A helical minibinder against a phage Gp13 family protein

The surface covered by the binder ran from a group of target helices, across several loops, and onto neighbouring strands. Much of it was nonpolar, with charged side chains around the helical end. The target was a Gp13 family phage protein from an unclassified Veillonella, possibly a single domain of it, and the binder was a helical miniprotein of 74 residues. Every structure and effect described here was computed, not measured.

Target sequence: MQGTIIKRSGKANDKRLLGDLVELAKRLRTIDVIECMAMGADNATHGLLLSTACSAQWWIEYECIAGVESPIWAYGIGDEYHTGLGYCIWFLGSQRLQESKYCQRYFLEESKRIINEWQQQGSLWNCISKDNKASIRWLRWLGATFIEGVNLPEGFLLFTLPKKGSE

Starting binder: MISFEELKKRLMKKVEKVAESLGESVKEDGDDELAEVYKSFVDGADSIVSAAVRFILSASSSFESFLRERGRER

A model of the two together, with the target as the first chain:
Amino acid sequence: MQGTIIKRSGKANDKRLLGDLVELAKRLRTIDVIECMAMGADNATHGLLLSTACSAQWWIEYECIAGVESPIWAYGIGDEYHTGLGYCIWFLGSQRLQESKYCQRYFLEESKRIINEWQQQGSLWNCISKDNKASIRWLRWLGATFIEGVNLPEGFLLFTLPKKGSE
Amino acid sequence: MISFEELKKRLMKKVEKVAESLGESVKEDGDDELAEVYKSFVDGADSIVSAAVRFILSASSSFESFLRERGRER
């Protein structure tokens, strides 16, 4: 059964969205949970909350089936420009992304559009586990450069996406 | 280059705003699960922010090393 994708734009103090983030955290892909904890979060909920706290813009998206909305992923862009790196971007997805070809296709189309829009504003970055093969393929498809750093946790890569647009 | 202390101060303020919003949610309509999330997030805030700052600084250092290696090769 295929549902409608619903998107909500988040702010740090939106009471309704905070509960939805807690629900999303329970459904994250195992690799996303591992990455949150490698960053120092006690659990995925703390990782999601930290990510939203540091974001200029963030969204949560839901699959709506028979009137029931279930969070399937969240993503955003940081509010600080880090010299040399740019804006930190993040994505945390549920296991539903691994189960539904429709959700996968929707995510690929939507993420390409939003990341291209963000690249008009500046370069983008984050770190990613080498084991996160699906997300690495996605980032390569978007044109990311991957950098092995001596100061990163073992098994992690830095990725960057360059600024687009004219000056 | 921003210092550990300055970046931590900035991130703590942001995390504190989210913690306040969680606390308000718990007071108004929170169930036991949301109350537990609030308490654990408040208790862990300093630790998670410190870890995030270390991640950011490590990423910056790794990128600087990458650029120096490319410059040395030329």

In the starting model, the binder's first helix formed salt bridges from R10 to target E80, from K14 to target D79 and E80, and from E28 to target K15. Its second helix laid F41 and I48 around target H46, then continued toward the strands with F55, I56, A59, F63 and F66. All swaps below were in the binder, and each mutant was made from, and compared with, the best design so far.

The first mutant combined F41T and F66P and was predicted to bind far worse. The binder's F41 ring had packed against target H46 and L49, whereas threonine offered only a hydrogen bond to H46. Proline gave up the contact that F66 had made with target I147, and because it lacks a backbone NH, it may also have disturbed the helix. Either swap could have been responsible.

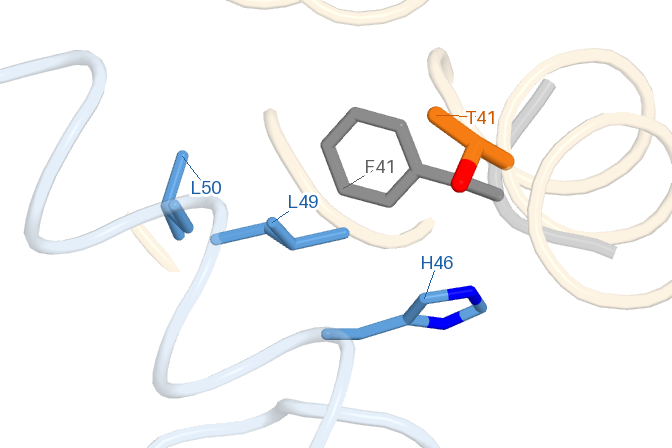
F41T beside target H46, L49 and L50, with the old side chain in gray, the new one in orange and target residues in blue. Only one of the repeated predictions is pictured each time, with dashes for its possible hydrogen bonds; some don't hold up in repeat predictions, and the text doesn't count them.

With S60Q and S62I, predicted affinity rose. Binder S60 had only grazed target L85, but the longer glutamine packed on it and reached the backbone of target T83 with a hydrogen bond. At binder position 62, serine had touched target L152, and isoleucine extended that contact to G149 and L158. Both side chains appeared to occupy space that the serines had left open, though their contributions could not be separated. This became the best design so far.

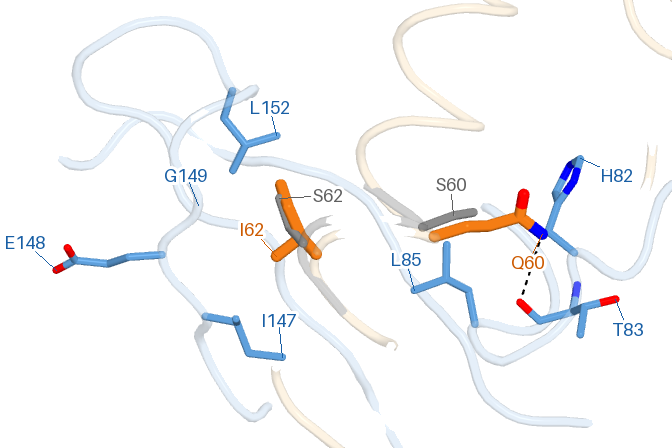
S60Q and S62I with target T83, L85, G149 and L152.

The mutant carrying S40A and A59W was expected to be a much weaker binder. The model could not place it on the target with confidence, so its contacts were unknown. Alanine removed the hydroxyl through which binder S40 had hydrogen-bonded to target H46. Tryptophan put a large, rigid ring where binder A59 had sat against target W125, and crowding there was plausible but unproven.

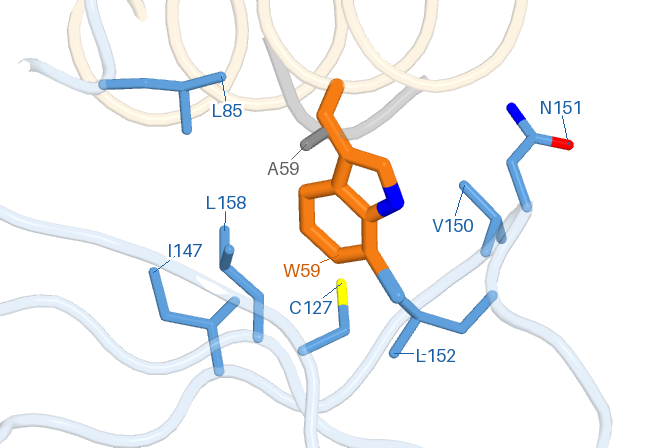
A59W with target L85, C127, L152 and L158.

Predicted affinity fell sharply with L22F, F41E and F66M. On the first helix, the new F22 kept the leucine's contact with target L18 and added L49, while M66 still packed on target I147. Binder E41, however, lost the packing on target H46 and placed a carboxylate beside nonpolar L49. Burying a charge is costly, and F41 had now been replaced in two poorly faring mutants, making it the likeliest source of the loss.

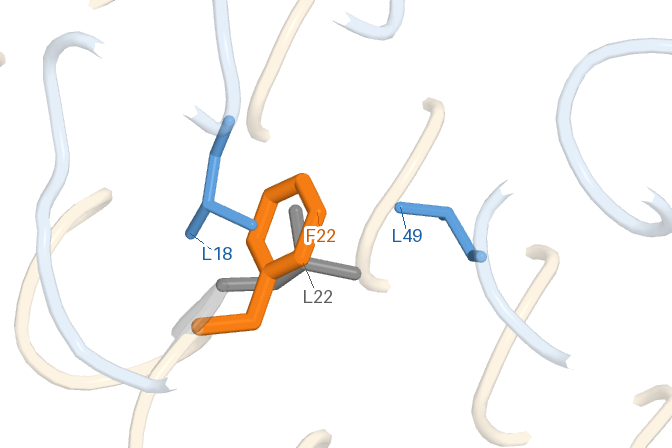
L22F with target L18 and L49.

Next came E33A, F41L and A59K, which together were predicted to bind much more weakly. Alanine removed binder E33's salt bridge to target K26 and its packing on target V22. Leucine at binder position 41 reached target H46 but no longer L49. The lysine stretched from target W125 to C127, L152 and L158, bringing a positive charge into largely nonpolar surroundings. Each swap had a plausible cost, and none could be singled out.

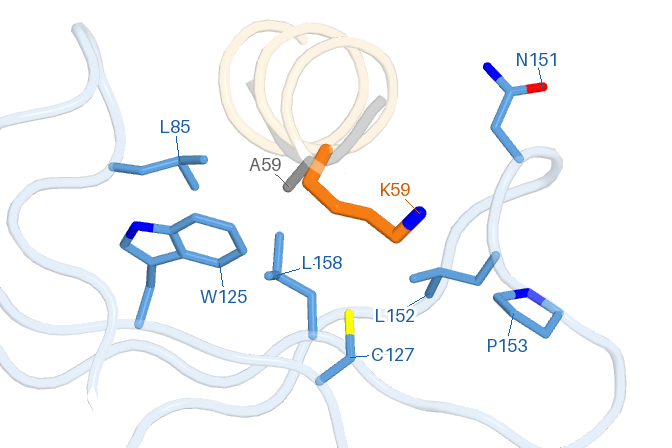
A59K with target W125, C127, L152 and L158.

S25A, I62S and F63L left predicted affinity about the same. Binder position 25 only brushed target K15 and L18 with either side chain. The restored S62 traded packing on target L152 and L158 for a hydrogen bond to the backbone of V150, and binder L63 kept target G84 and L85 while losing I147 and T160. Tolerance of these losses suggested that this end of the helix did not need bulky side chains, and that Q60 might have supplied much of the earlier gain. The best design so far kept its place.

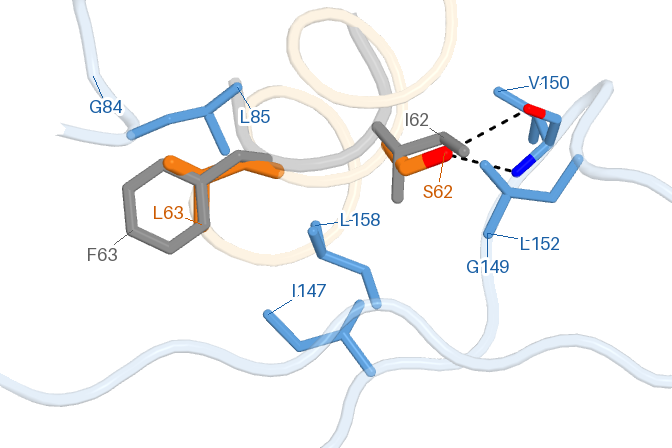
I62S and F63L with target G84, L85, I147, V150 and L152.

A mutant with A59I and Q60S was predicted to bind far worse. Isoleucine added packing on target L85, C127 and L152, but binder I56 lost target W125 and binder I62 lost target L158, as though the branched side chain had displaced its neighbours. Returning position 60 to serine removed both the hydrogen bond to target T83 and that position's packing on L85. The result fitted a useful Q60, a cramped position 59, or both.

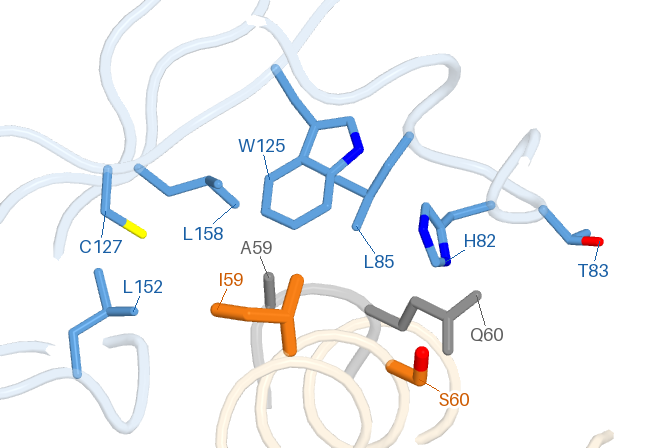
A59I and Q60S with target T83, L85, W125 and C127.

The pair I48L and F66L was predicted to bind about as well as the best design so far. Binder L48 met the same target residues as the isoleucine had, A41, H46 and L50, and L66 still rested on target I147. Nearby, binder F63 slipped away from target I147 and T160. Leucine seemed an adequate nonpolar substitute at both sites, but the swaps were not kept.

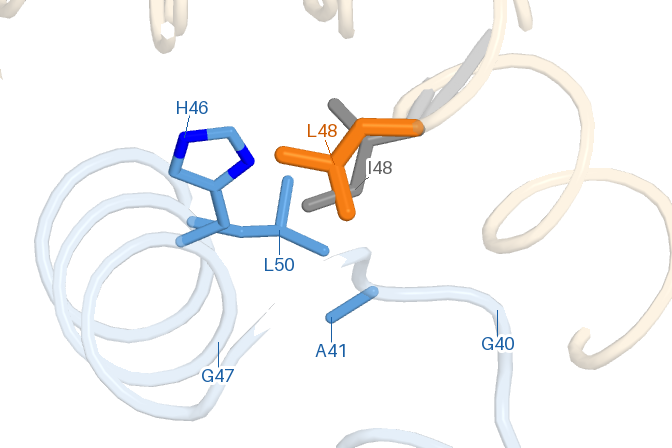
I48L with target A41, H46 and L50.

F55I and A59D produced what was expected to be a far weaker binder. The smaller I55 kept target M39 and C127 and exchanged W125 for L152. Binder D59 also left target W125, lying instead by G149, V150 and L158 and hydrogen-bonding to the V150 backbone. Binder Q60 and I62 both lost packing. That hydrogen bond may have been poor compensation for stripping water from a carboxylate.

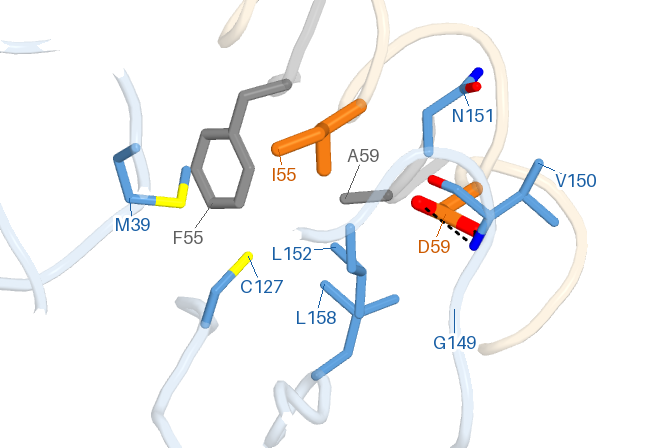
F55I and A59D with target M39, C127, V150 and L158.

On the first helix, L11F and K14H lowered predicted affinity. Binder L11 had scarcely reached target C54, and phenylalanine packed on both C54 and H82. Histidine, shorter than lysine and mostly uncharged, replaced the salt bridges to target D79 and E80 with a hydrogen bond to D79. The likely lesson was that this acidic loop favored a positive charge more than extra packing nearby.

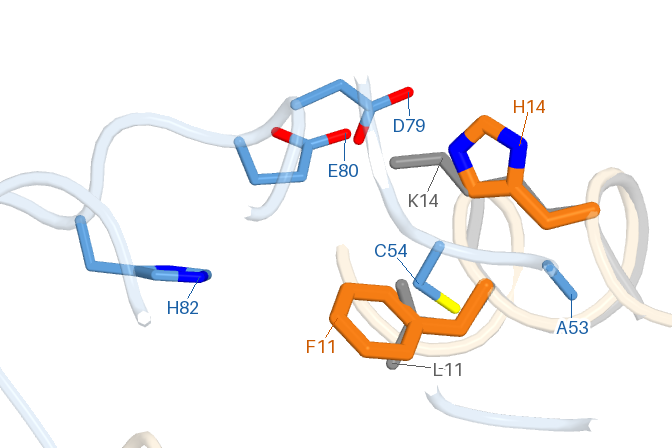
L11F and K14H with target C54, D79, E80 and H82.

The combination of V37N, A52F and I62F was predicted to bind much worse. Binder N37 stayed against target V22 and T45, though with a polar amide where valine had been. F52 packed on target L50 and C54, where alanine had hardly touched L50, and F62 added target I147 and E148. Elsewhere, binder V18 lost target L49 and binder E24 lost a salt bridge to target K15. The rings may have shifted the binder, or the amide may have been poorly accommodated, but the contacts did not settle this.

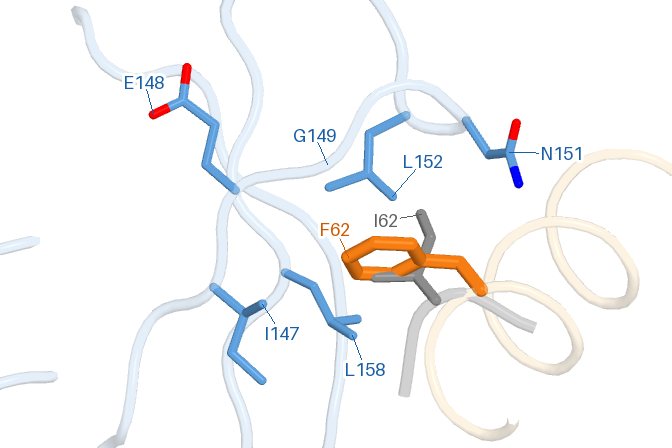
I62F with target I147, E148, G149, L152 and L158.

With F55R and A59M, predicted affinity was essentially unchanged. Arginine gave up target W125 and C127, kept M39, and added packing on P153 and a hydrogen bond to the A38 backbone. Methionine packed on target W125, C127, L152 and L158. Position 59 could therefore hold something larger than alanine, perhaps because methionine is flexible and uncharged, or because removing the F55 ring made room. The best design so far was retained.

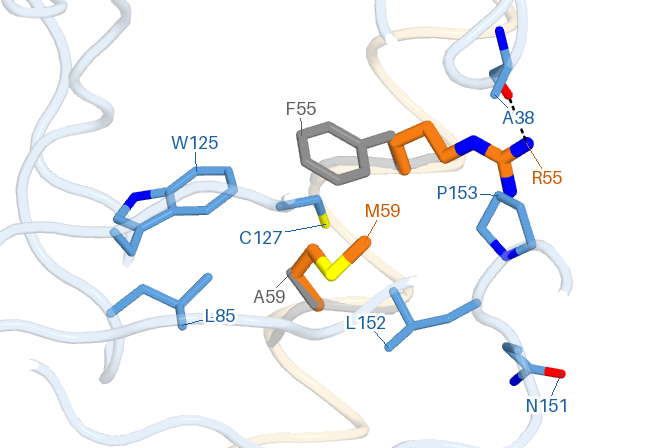
F55R and A59M with target A38, W125, C127 and P153.

The mutant with S21L, I48L and F55I was predicted to bind more tightly. Binder L21, like the serine before it, only skimmed target L18, and L48 kept target A41, H46 and L50. Binder I55 touched only target M39, while binder S58 gained packing and a backbone hydrogen bond at target N151, and binder F63 regained target L158. A smaller residue at 55 may have let the helix settle differently, and leucine favors a helix more than serine does, but no swap was isolated. F55I's presence here also pointed to A59D as the cause of the earlier loss. All three swaps were carried forward in the new best design so far.

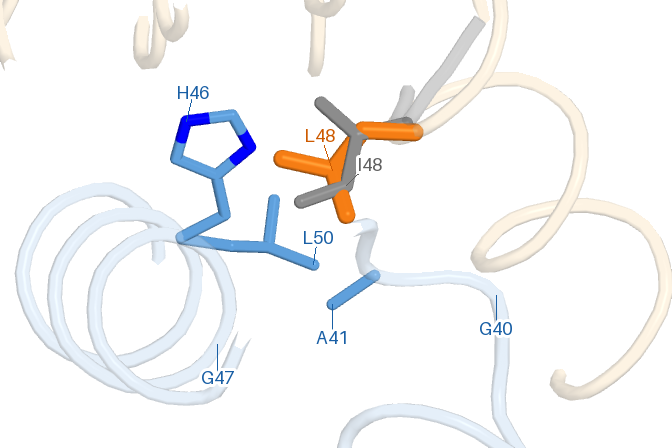
I48L with target G40, A41, H46 and L50.

V26A, I55T and F63Q made little difference to predicted affinity. Binder position 26 had no lasting target contact either way, and T55 still packed on target M39. Binder Q63 lost target I147, L158 and T160, but stayed on L85 and hydrogen-bonded to the G84 backbone. The ring at 63 again appeared dispensable, though this mutant was not adopted.

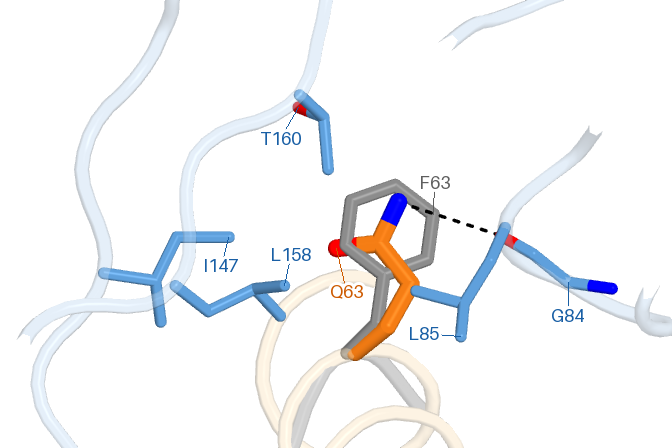
F63Q with target G84, L85, I147, L158 and T160.

A mutant with E28Y and I62M was expected to be a comparable binder. Tyrosine broke binder E28's salt bridge and made only glancing contact with target K15. Methionine kept the isoleucine's partners, target I147, G149, L152 and L158, and added E148. Either the salt bridge contributed little or the methionine offset its loss. Neither swap was kept.

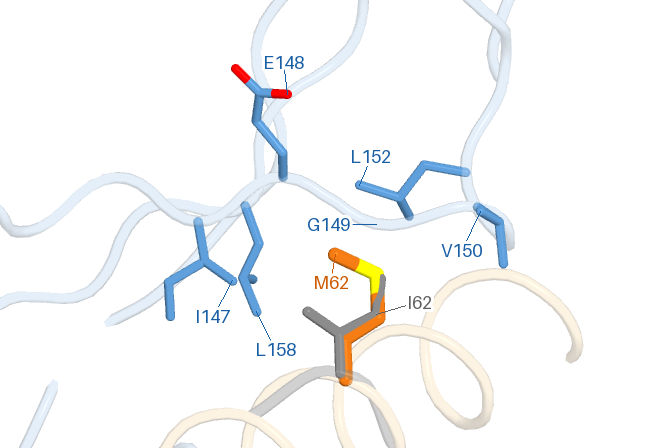
I62M with target I147, E148, G149, L152 and L158.

Predicted affinity held roughly steady with I56T, S58A and E64L. Threonine, branched like isoleucine, preserved binder position 56's packing on target H82 and W125. Binder A58 stayed against target N151 without the serine's hydrogen bond, which suggested that bond was not essential. Position 64 had no stable target contact before or after, and the best design so far stood.

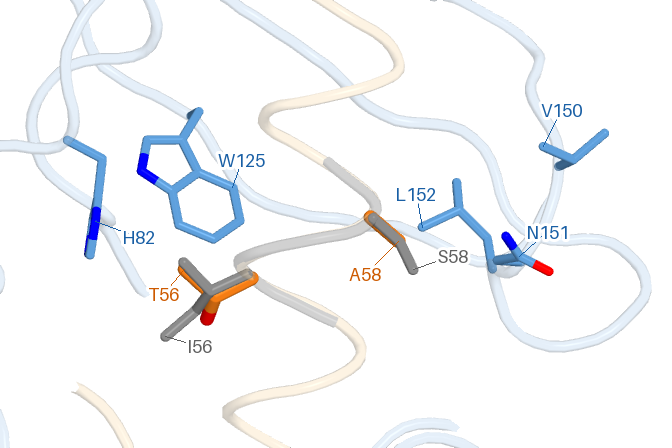
I56T and S58A with target H82, W125 and N151.

I55T and F66Y were predicted to bind about equally well. Binder T55 again maintained the contact with target M39, and Y66 remained on target I147 while losing T145. Both sites seemed to accept a hydroxyl, with no evident benefit, and the swaps were set aside.

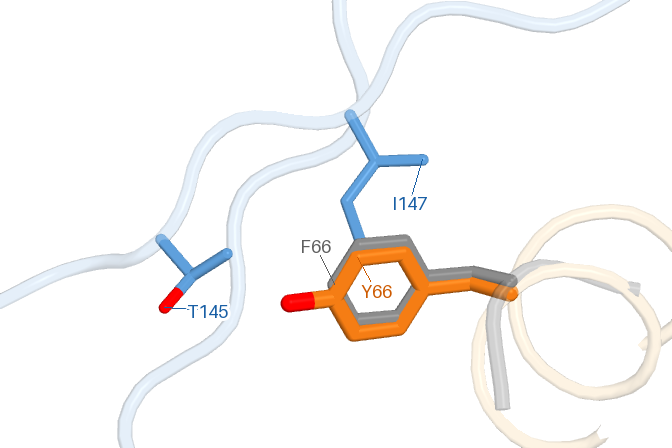
F66Y with target T145 and I147.

The best design overall carried S21L, I48L, F55I, S60Q and S62I. It was predicted to bind better than the starting design, and its interface was modelled with confidence.

Final binder: MISFEELKKRLMKKVEKVAELLGESVKEDGDDELAEVYKSFVDGADSLVSAAVRIILSAQSIFESFLRERGRER

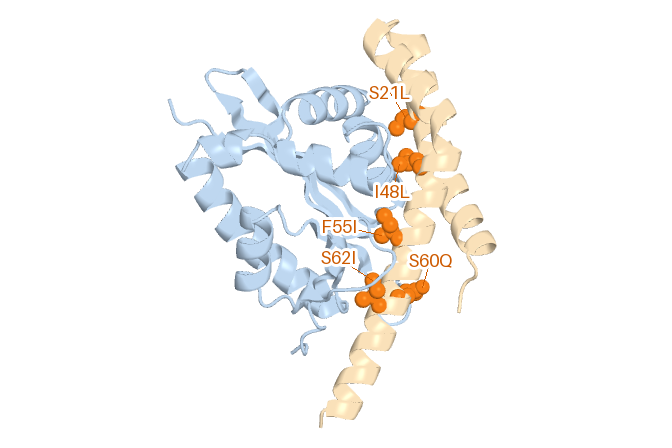
The final complex, with the target in pale blue, the binder in pale orange and side chains that differ from the start as orange spheres.

Because swaps always came in groups, the preferences of this target remained inferences. The predictions favored phenylalanine at binder position 41, spanning target H46 and L49, since every mutant that replaced it fared far worse. They also favored lysine at 14 facing target D79 and E80, glutamine at 60 reaching target T83 and L85, and leucine or isoleucine at 48 against target A41, H46 and L50. Binder E33, V37 and S40 looked worth keeping, as they were changed only in mutants with large predicted losses.

At binder position 59, beside target W125, the predictions favored alanine and tolerated methionine alongside F55R, while arguing against charged, branched or bulky aromatic residues. Positions 55, 62, 63 and 66 accepted varied side chains, although proline at 66 and added rings at 52 and 62 appeared only in mutants predicted to bind much worse. Overall, the predictions favored side chains that matched the local space and charge over those that simply touched more of the target.